Student: The target is a putative pre-16S rRNA nuclease from Bacillota, possibly just one domain of it: MQRVVGLDVGNKTIGVAVSDPLGLTAQGVTVLKRSQLTADVEAVINILERYQTQEVVIGLPLNMNGTKGPQAQVAEDFGAALQEQGIKISFIDERLTSVAAERVLLAGDVRRAKRKQVIDMLAAQLILEVYLQRRQAK

The starting minibinder is: MLSAEERREARLRRRARRLLEEFERTGSFRAFRRALRAMKEVDDEDLYARFLRAFKRYVEARRRARR

Predicted starting complex, target first:
Amino acid sequence: MQRVVGLDVGNKTIGVAVSDPLGLTAQGVTVLKRSQLTADVEAVINILERYQTQEVVIGLPLNMNGTKGPQAQVAEDFGAALQEQGIKISFIDERLTSVAAERVLLAGDVRRAKRKQVIDMLAAQLILEVYLQRRQAK
Amino acid sequence: MLSAEERREARLRRRARRLLEEFERTGSFRAFRRALRAMKEVDDEDLYARFLRAFKRYVEARRRARR
Repeated sequence: MQRVVGLDVGNKTIGVAVSDPLGLTAQGVTVLKRSQLTADVEAVINILERYQTQEVVIGLPLNMNGTKGPQAQVAEDFGAALQEQGIKISFIDERLTSVAAERVLLAGDVRRAKRKQVIDMLAAQLILEVYLQRRQAK
Repeated sequence: MLSAEERREARLRRRARRLLEEFERTGSFRAFRRALRAMKEVDDEDLYARFLRAFKRYVEARRRARR
């Protein structure tokens, strides 16, 4: 069994979630501050090496009518850059993440020092949850 | 007099507040997505706290609706 890494790729940050070793549940793990594409790709690769995986799922933030906007292009460009490095990339339509929300658990009140980090990782966690659920349904 | 950056931050905060209020009022997934994206653009601890409370209520409401 191999972990999967979920990414929420934005203009300023990349939210990162990782699965357990069995690929069943998702946990938010960090937020990367974006700088330059090459450096951002390297930072993600370092995370993949840490978790011993080459499998990444990226959220695709389509408009509600299903068309691509600027945010979807940013995600696709980042995915292409990772693919050039030999990484297995899957995309999840972020409109599908509504079904994952009920599985997210917030333990009590989130402490003030953690609130921003939880928020920044939340989309990545939901994206990864959807992907993992779809794999398990097979 | 506010700098250009301070004016941008103020605009982003006002937008984030409006989107959060819409999420709090409607409880819709679309409003959730917009509010979440807006929260990532601002530096406002009070808005973060409100958003997380609204998200907890949203999750609880969806769980109840499935019964």

Where do they meet?

Tutor: The binder's second and third helices lie across a largely helical surface. The target offers hydrophobic side chains there, including L106, I119, L122 and L126, and charged ones such as D8, E94, E102 and R115. All structures and binding effects here are computed, not measured.

Student: What does R37Q do in the binder's second helix?

Tutor: Predicted affinity is lower. R37 forms a salt bridge with the target's E94, whereas the neutral glutamine only brushes the target's Q71. Losing that charge pair probably explains the drop.

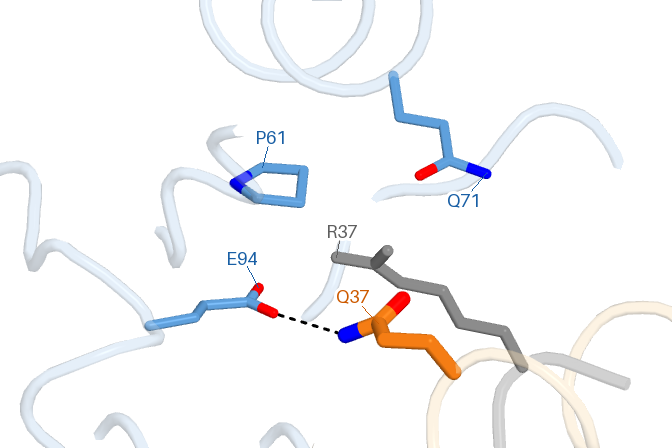
R37Q near the target's P61, Q71 and E94, with the old side chain gray, the new one orange and target residues blue. The close-ups each come from a single predicted structure, whose polar contacts are dashed; the text goes by what most predictions agree on, which may be fewer bonds.

Student: And F29E, earlier in that helix?

Tutor: Predicted affinity is about the same. The ring lies against the target's R95, T97 and S98, while glutamate touches only S98 and hydrogen-bonds to it. The ring seems replaceable, but the starting design remains the best design so far.

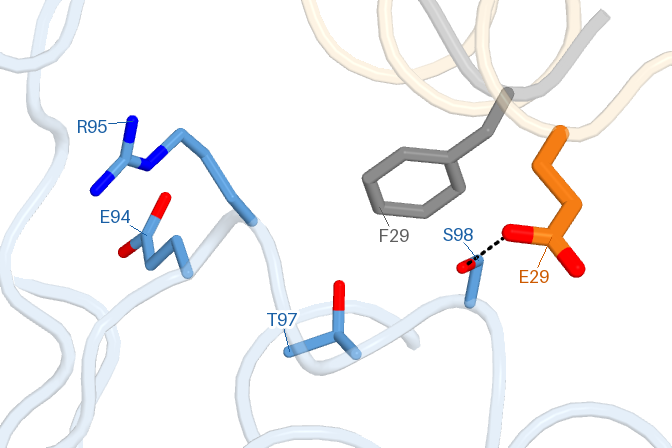
F29E with the target's E94, R95, T97 and S98.

Student: What about R62K in the third helix?

Tutor: By the model, it is about as likely to bind. Arginine hydrogen-bonds to the backbone of the target's S98, and lysine merely grazes S98 and E102, so that bond appears dispensable.

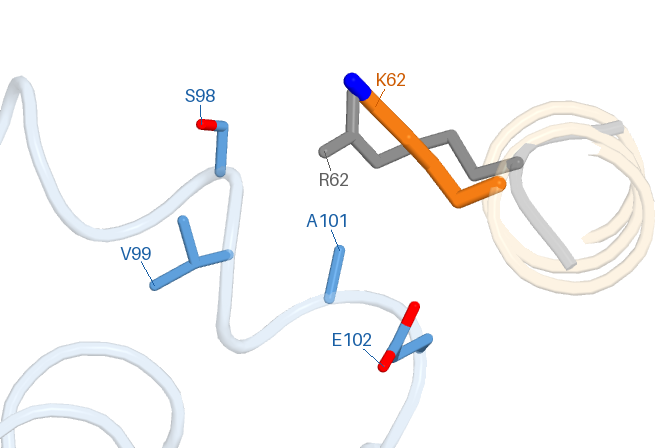
R62K with the target's S98, V99, A101 and E102.

Student: How does K40L fare?

Tutor: It is expected to be a much weaker binder, with no reliable placement on the target. K40 pairs with the target's D8, lies against D120 and makes a backbone hydrogen bond to K116. Leucine would presumably leave those acidic side chains without a positive partner.

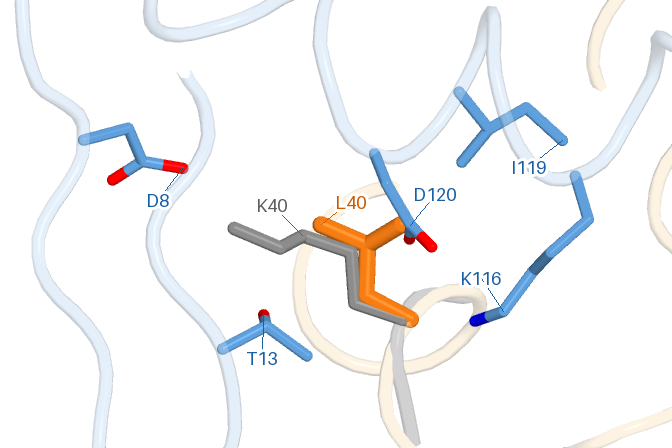
K40L overlaid on the earlier pose, with the target's D8, K116 and D120.

Student: Suppose a variant combines R33Y, L36F and E45D.

Tutor: It is far less likely to bind, by the model. Originally, R33 hydrogen-bonds to the backbone of the target's L62, L36 contacts its I119 and A123, and E45 rests against its R112. No dependable structure shows what replaces these contacts, and no single substitution can be blamed.

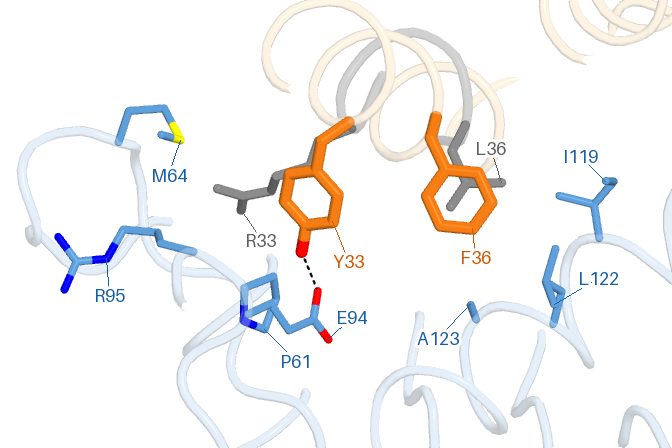
R33Y and L36F with the target's M64, E94, I119 and A123.

Student: What about R30W, K40L and R63Y together?

Tutor: Predicted affinity falls sharply, and the binding geometry is uncertain. The variant puts at risk R30's contact with the target's M64 and R63's hydrogen bonds to the target backbone at E102 and V104. Since K40L alone has a similar effect, we learn little about the other two.

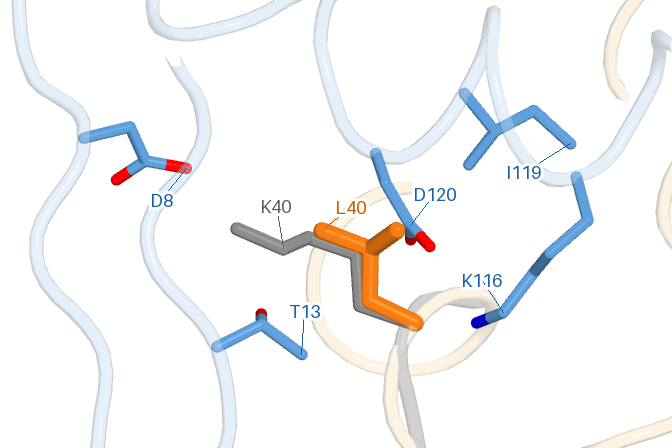
K40L overlaid on the earlier pose, with the target's D8, I119 and D120.

Student: And F29M with K56R and R63H?

Tutor: That combination is predicted to destabilize the complex greatly. The binder shifts: M29 meets the target's L96 instead of R95, T97 and S98, while R56, like the original lysine, hardly reaches the target. H63 loses the arginine's backbone hydrogen bonds, a plausible cause, though it is not isolated.

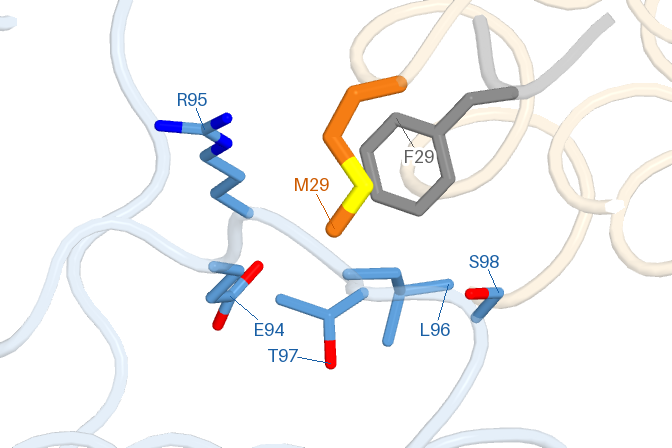
F29M with the target's R95, L96, T97 and S98.

Student: How about F29L, E45Q and R66V?

Tutor: A much weaker binder is expected, and its placement is unresolved. Valine cannot keep R66's salt bridge to the target's E102, and glutamine removes a negative charge beside the target's R112. Those losses may matter more than the ring at 29, which glutamate can replace.

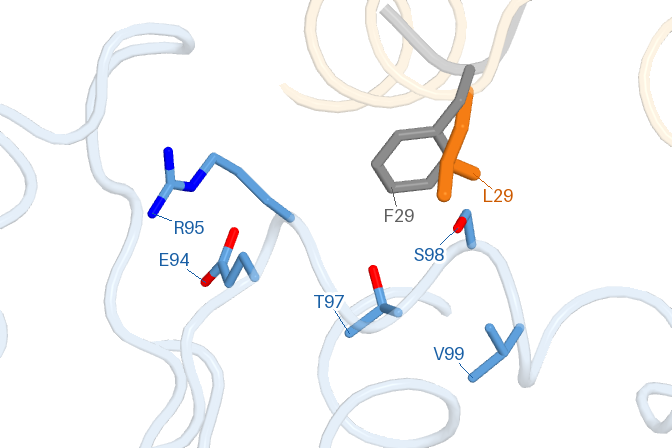
F29L overlaid on the earlier pose, with the target's R95, T97 and S98.

Student: What happens with R33Y, L36M and V59A?

Tutor: Predicted affinity hardly changes. Y33 trades the hydrogen bond to the target's L62 for contact with its E94. M36 keeps the target's A123 but loses I119, and the small A59 only skims the target's A101 and E102, where valine fits closely. This variant is not carried forward.

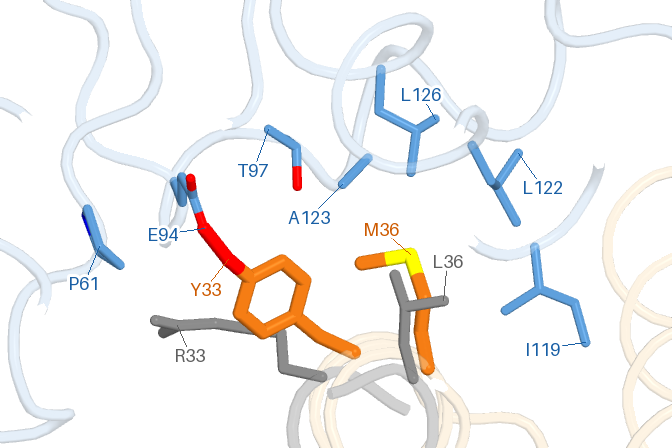
R33Y and L36M with the target's E94, I119 and A123.

Student: And L36M by itself?

Tutor: By the model, binding is far less likely, and no convincing complex emerges. Flexible methionine may fit the target's I119 and A123 less well than leucine. Yet it is tolerated alongside R33Y and V59A, so its effect seems to depend on context in a way the contacts don't explain.

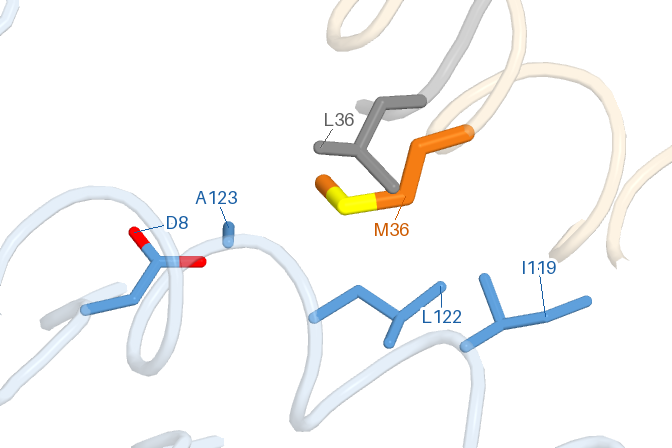
L36M with the target's I119, L122 and A123.

Student: What of R33A, E41Q and F55A?

Tutor: Predicted affinity is much lower, with no trustworthy pose. The substitutions remove R33's hydrogen bond, E41's salt bridge to the target's K12, and F55's ring from against the target's V104, L106 and L122. Alanine could leave a hydrophobic gap at 55, but the three effects cannot be separated.

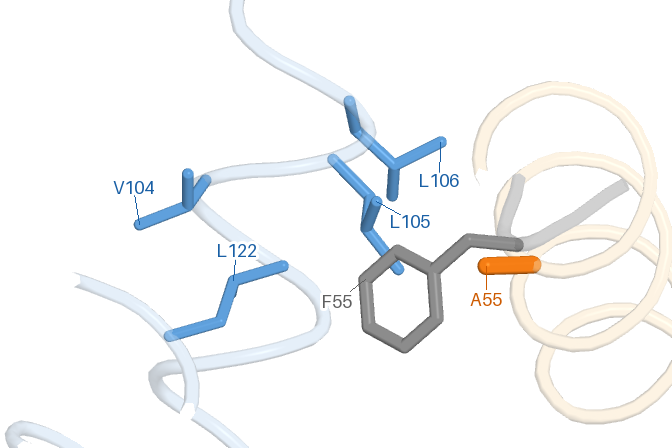
F55A with the target's V104, L106 and L122.

Student: Take L36F, E41Q and Y48H together.

Tutor: They are predicted to destabilize the complex severely. F36 adds the target's L122 to leucine's contacts, but Q41 loses the salt bridge and finds no stable partner. H48 retains the target's K116 and I119 while losing R115. Those losses may outweigh any benefit from the extra packing.

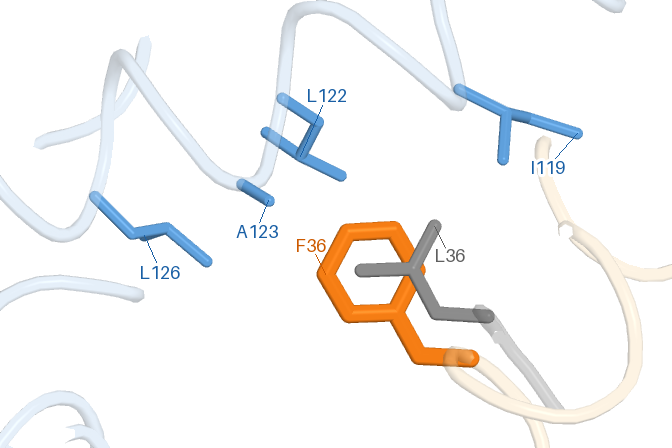
L36F with the target's I119, L122, A123 and L126.

Student: What does R66E do, near the binder's C-terminus?

Tutor: It is expected to be a weaker binder. The salt bridge with the target's E102 gives way to two neighboring negative charges, which probably repel each other.

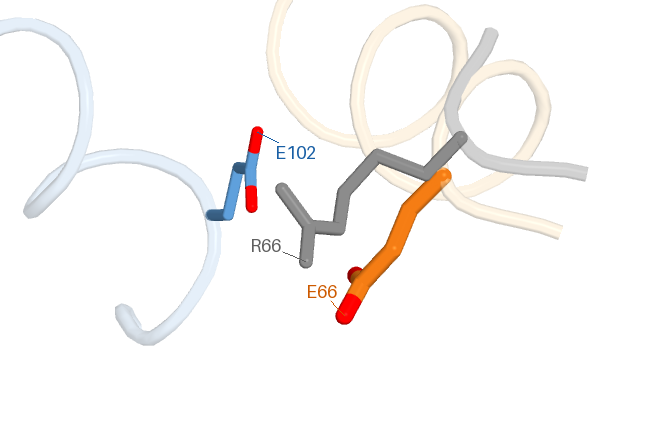
R66E beside the target's E102, with the old binder overlaid on the new pose.

Student: And Y48W, in the third helix?

Tutor: Predicted affinity drops steeply, and the model cannot place the binder with confidence. Y48 nestles against the target's R115, K116 and I119. Tryptophan is aromatic too, but its larger ring system may not fit that space.

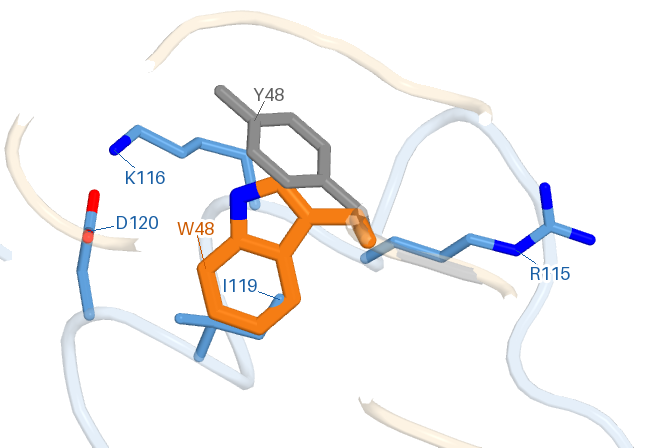
Y48W overlaid on the earlier pose, with the target's R115, K116 and I119.

Student: What about F29E, R33Y and F55Y?

Tutor: This variant is expected to be a stronger binder and becomes the best design so far. E29 touches the target's S98. Y33 keeps the hydrogen bond to the target's L62 and adds packing against M64, E94 and R95. Y55 stays against the target's L106 and L122 and gains hydrogen bonds to the backbone of A101 and V104, which its added hydroxyl can supply. F29E alone changes little, so the tyrosines may be responsible, but neither is isolated.

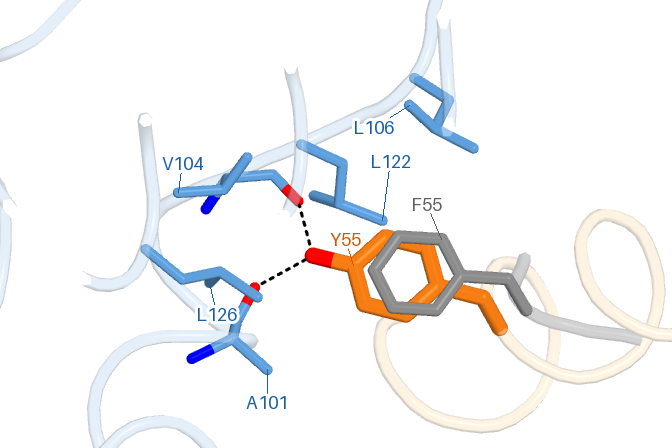
F55Y with the target's A101, V104, L106 and L122.

Student: With those three carried forward, what does F51V do?

Tutor: It makes binding much less likely, by the model. Both side chains touch the target's I119, though valine offers less surface. Elsewhere, the binder's Y33 loses its hydrogen bond and R30 leaves the target's M64. Perhaps the ring helps position the binder's helices, but its own contacts don't explain so large a drop.

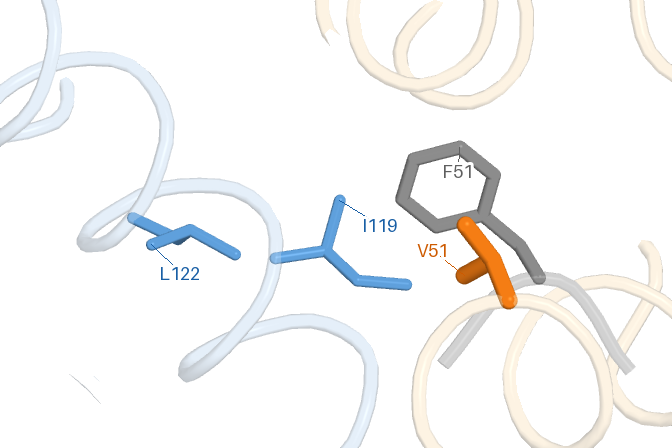
F51V with the target's I119 and L122.

Student: And L36F on that same best design so far?

Tutor: Predicted affinity is higher, and the substitution is kept. In this background, L36 only grazes the target's I119 and L126, whereas phenylalanine sits against I119, L122, A123 and L126. It probably fills spare hydrophobic space. The earlier variants containing L36F carry other substitutions and lack Y55, so either difference could account for their poor showing.

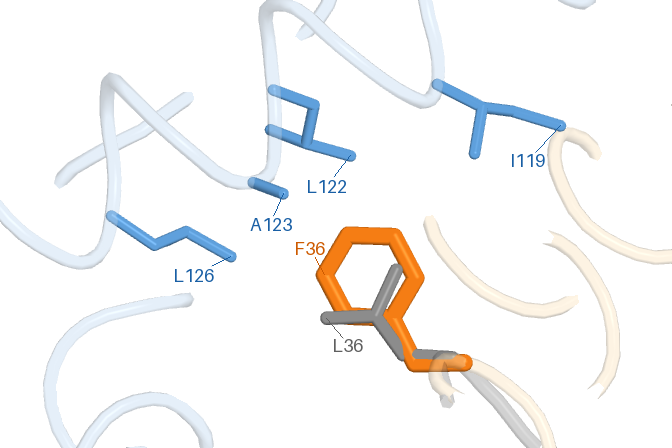
L36F with the target's I119, L122, A123 and L126.

Student: Which design is best overall?

Tutor: The one carrying F29E, R33Y, L36F and F55Y. It has a confidently modelled interface and higher predicted affinity than the start: MLSAEERREARLRRRARRLLEEFERTGSERAFYRAFRAMKEVDDEDLYARFLRAYKRYVEARRRARR

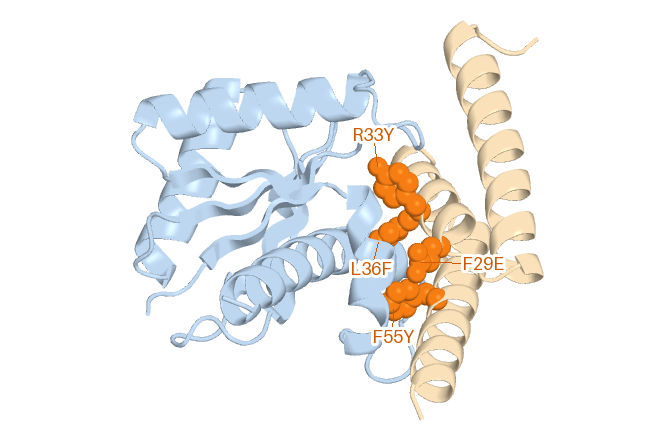
The final complex, with the target pale blue, the binder pale orange and side chains that differ from the start as orange spheres.

Student: What does this target want from a binder?

Tutor: The predictions favor aromatic coverage of the target's hydrophobic patch around I119 and L122, using the binder's Y48, F51 and, in the final background, F36. They favor Y33 and Y55 as part of a combination, each joining ring packing to hydrogen bonds with the target backbone. They also favor positive side chains near the target's acidic residues: K40 by D8 and E94, R66 by E102, and R37, which starts beside E94 and ends up hydrogen-bonded to L62 and Q71. Binder position 29 tolerates glutamate, and 62 tolerates lysine.

The predictions argue against removing the charge at binder positions 37 or 40, reversing it at 66, enlarging Y48, shrinking F51, or introducing L36M alone. Keeping E41, E45 and R63 looks prudent, though they change only alongside other substitutions.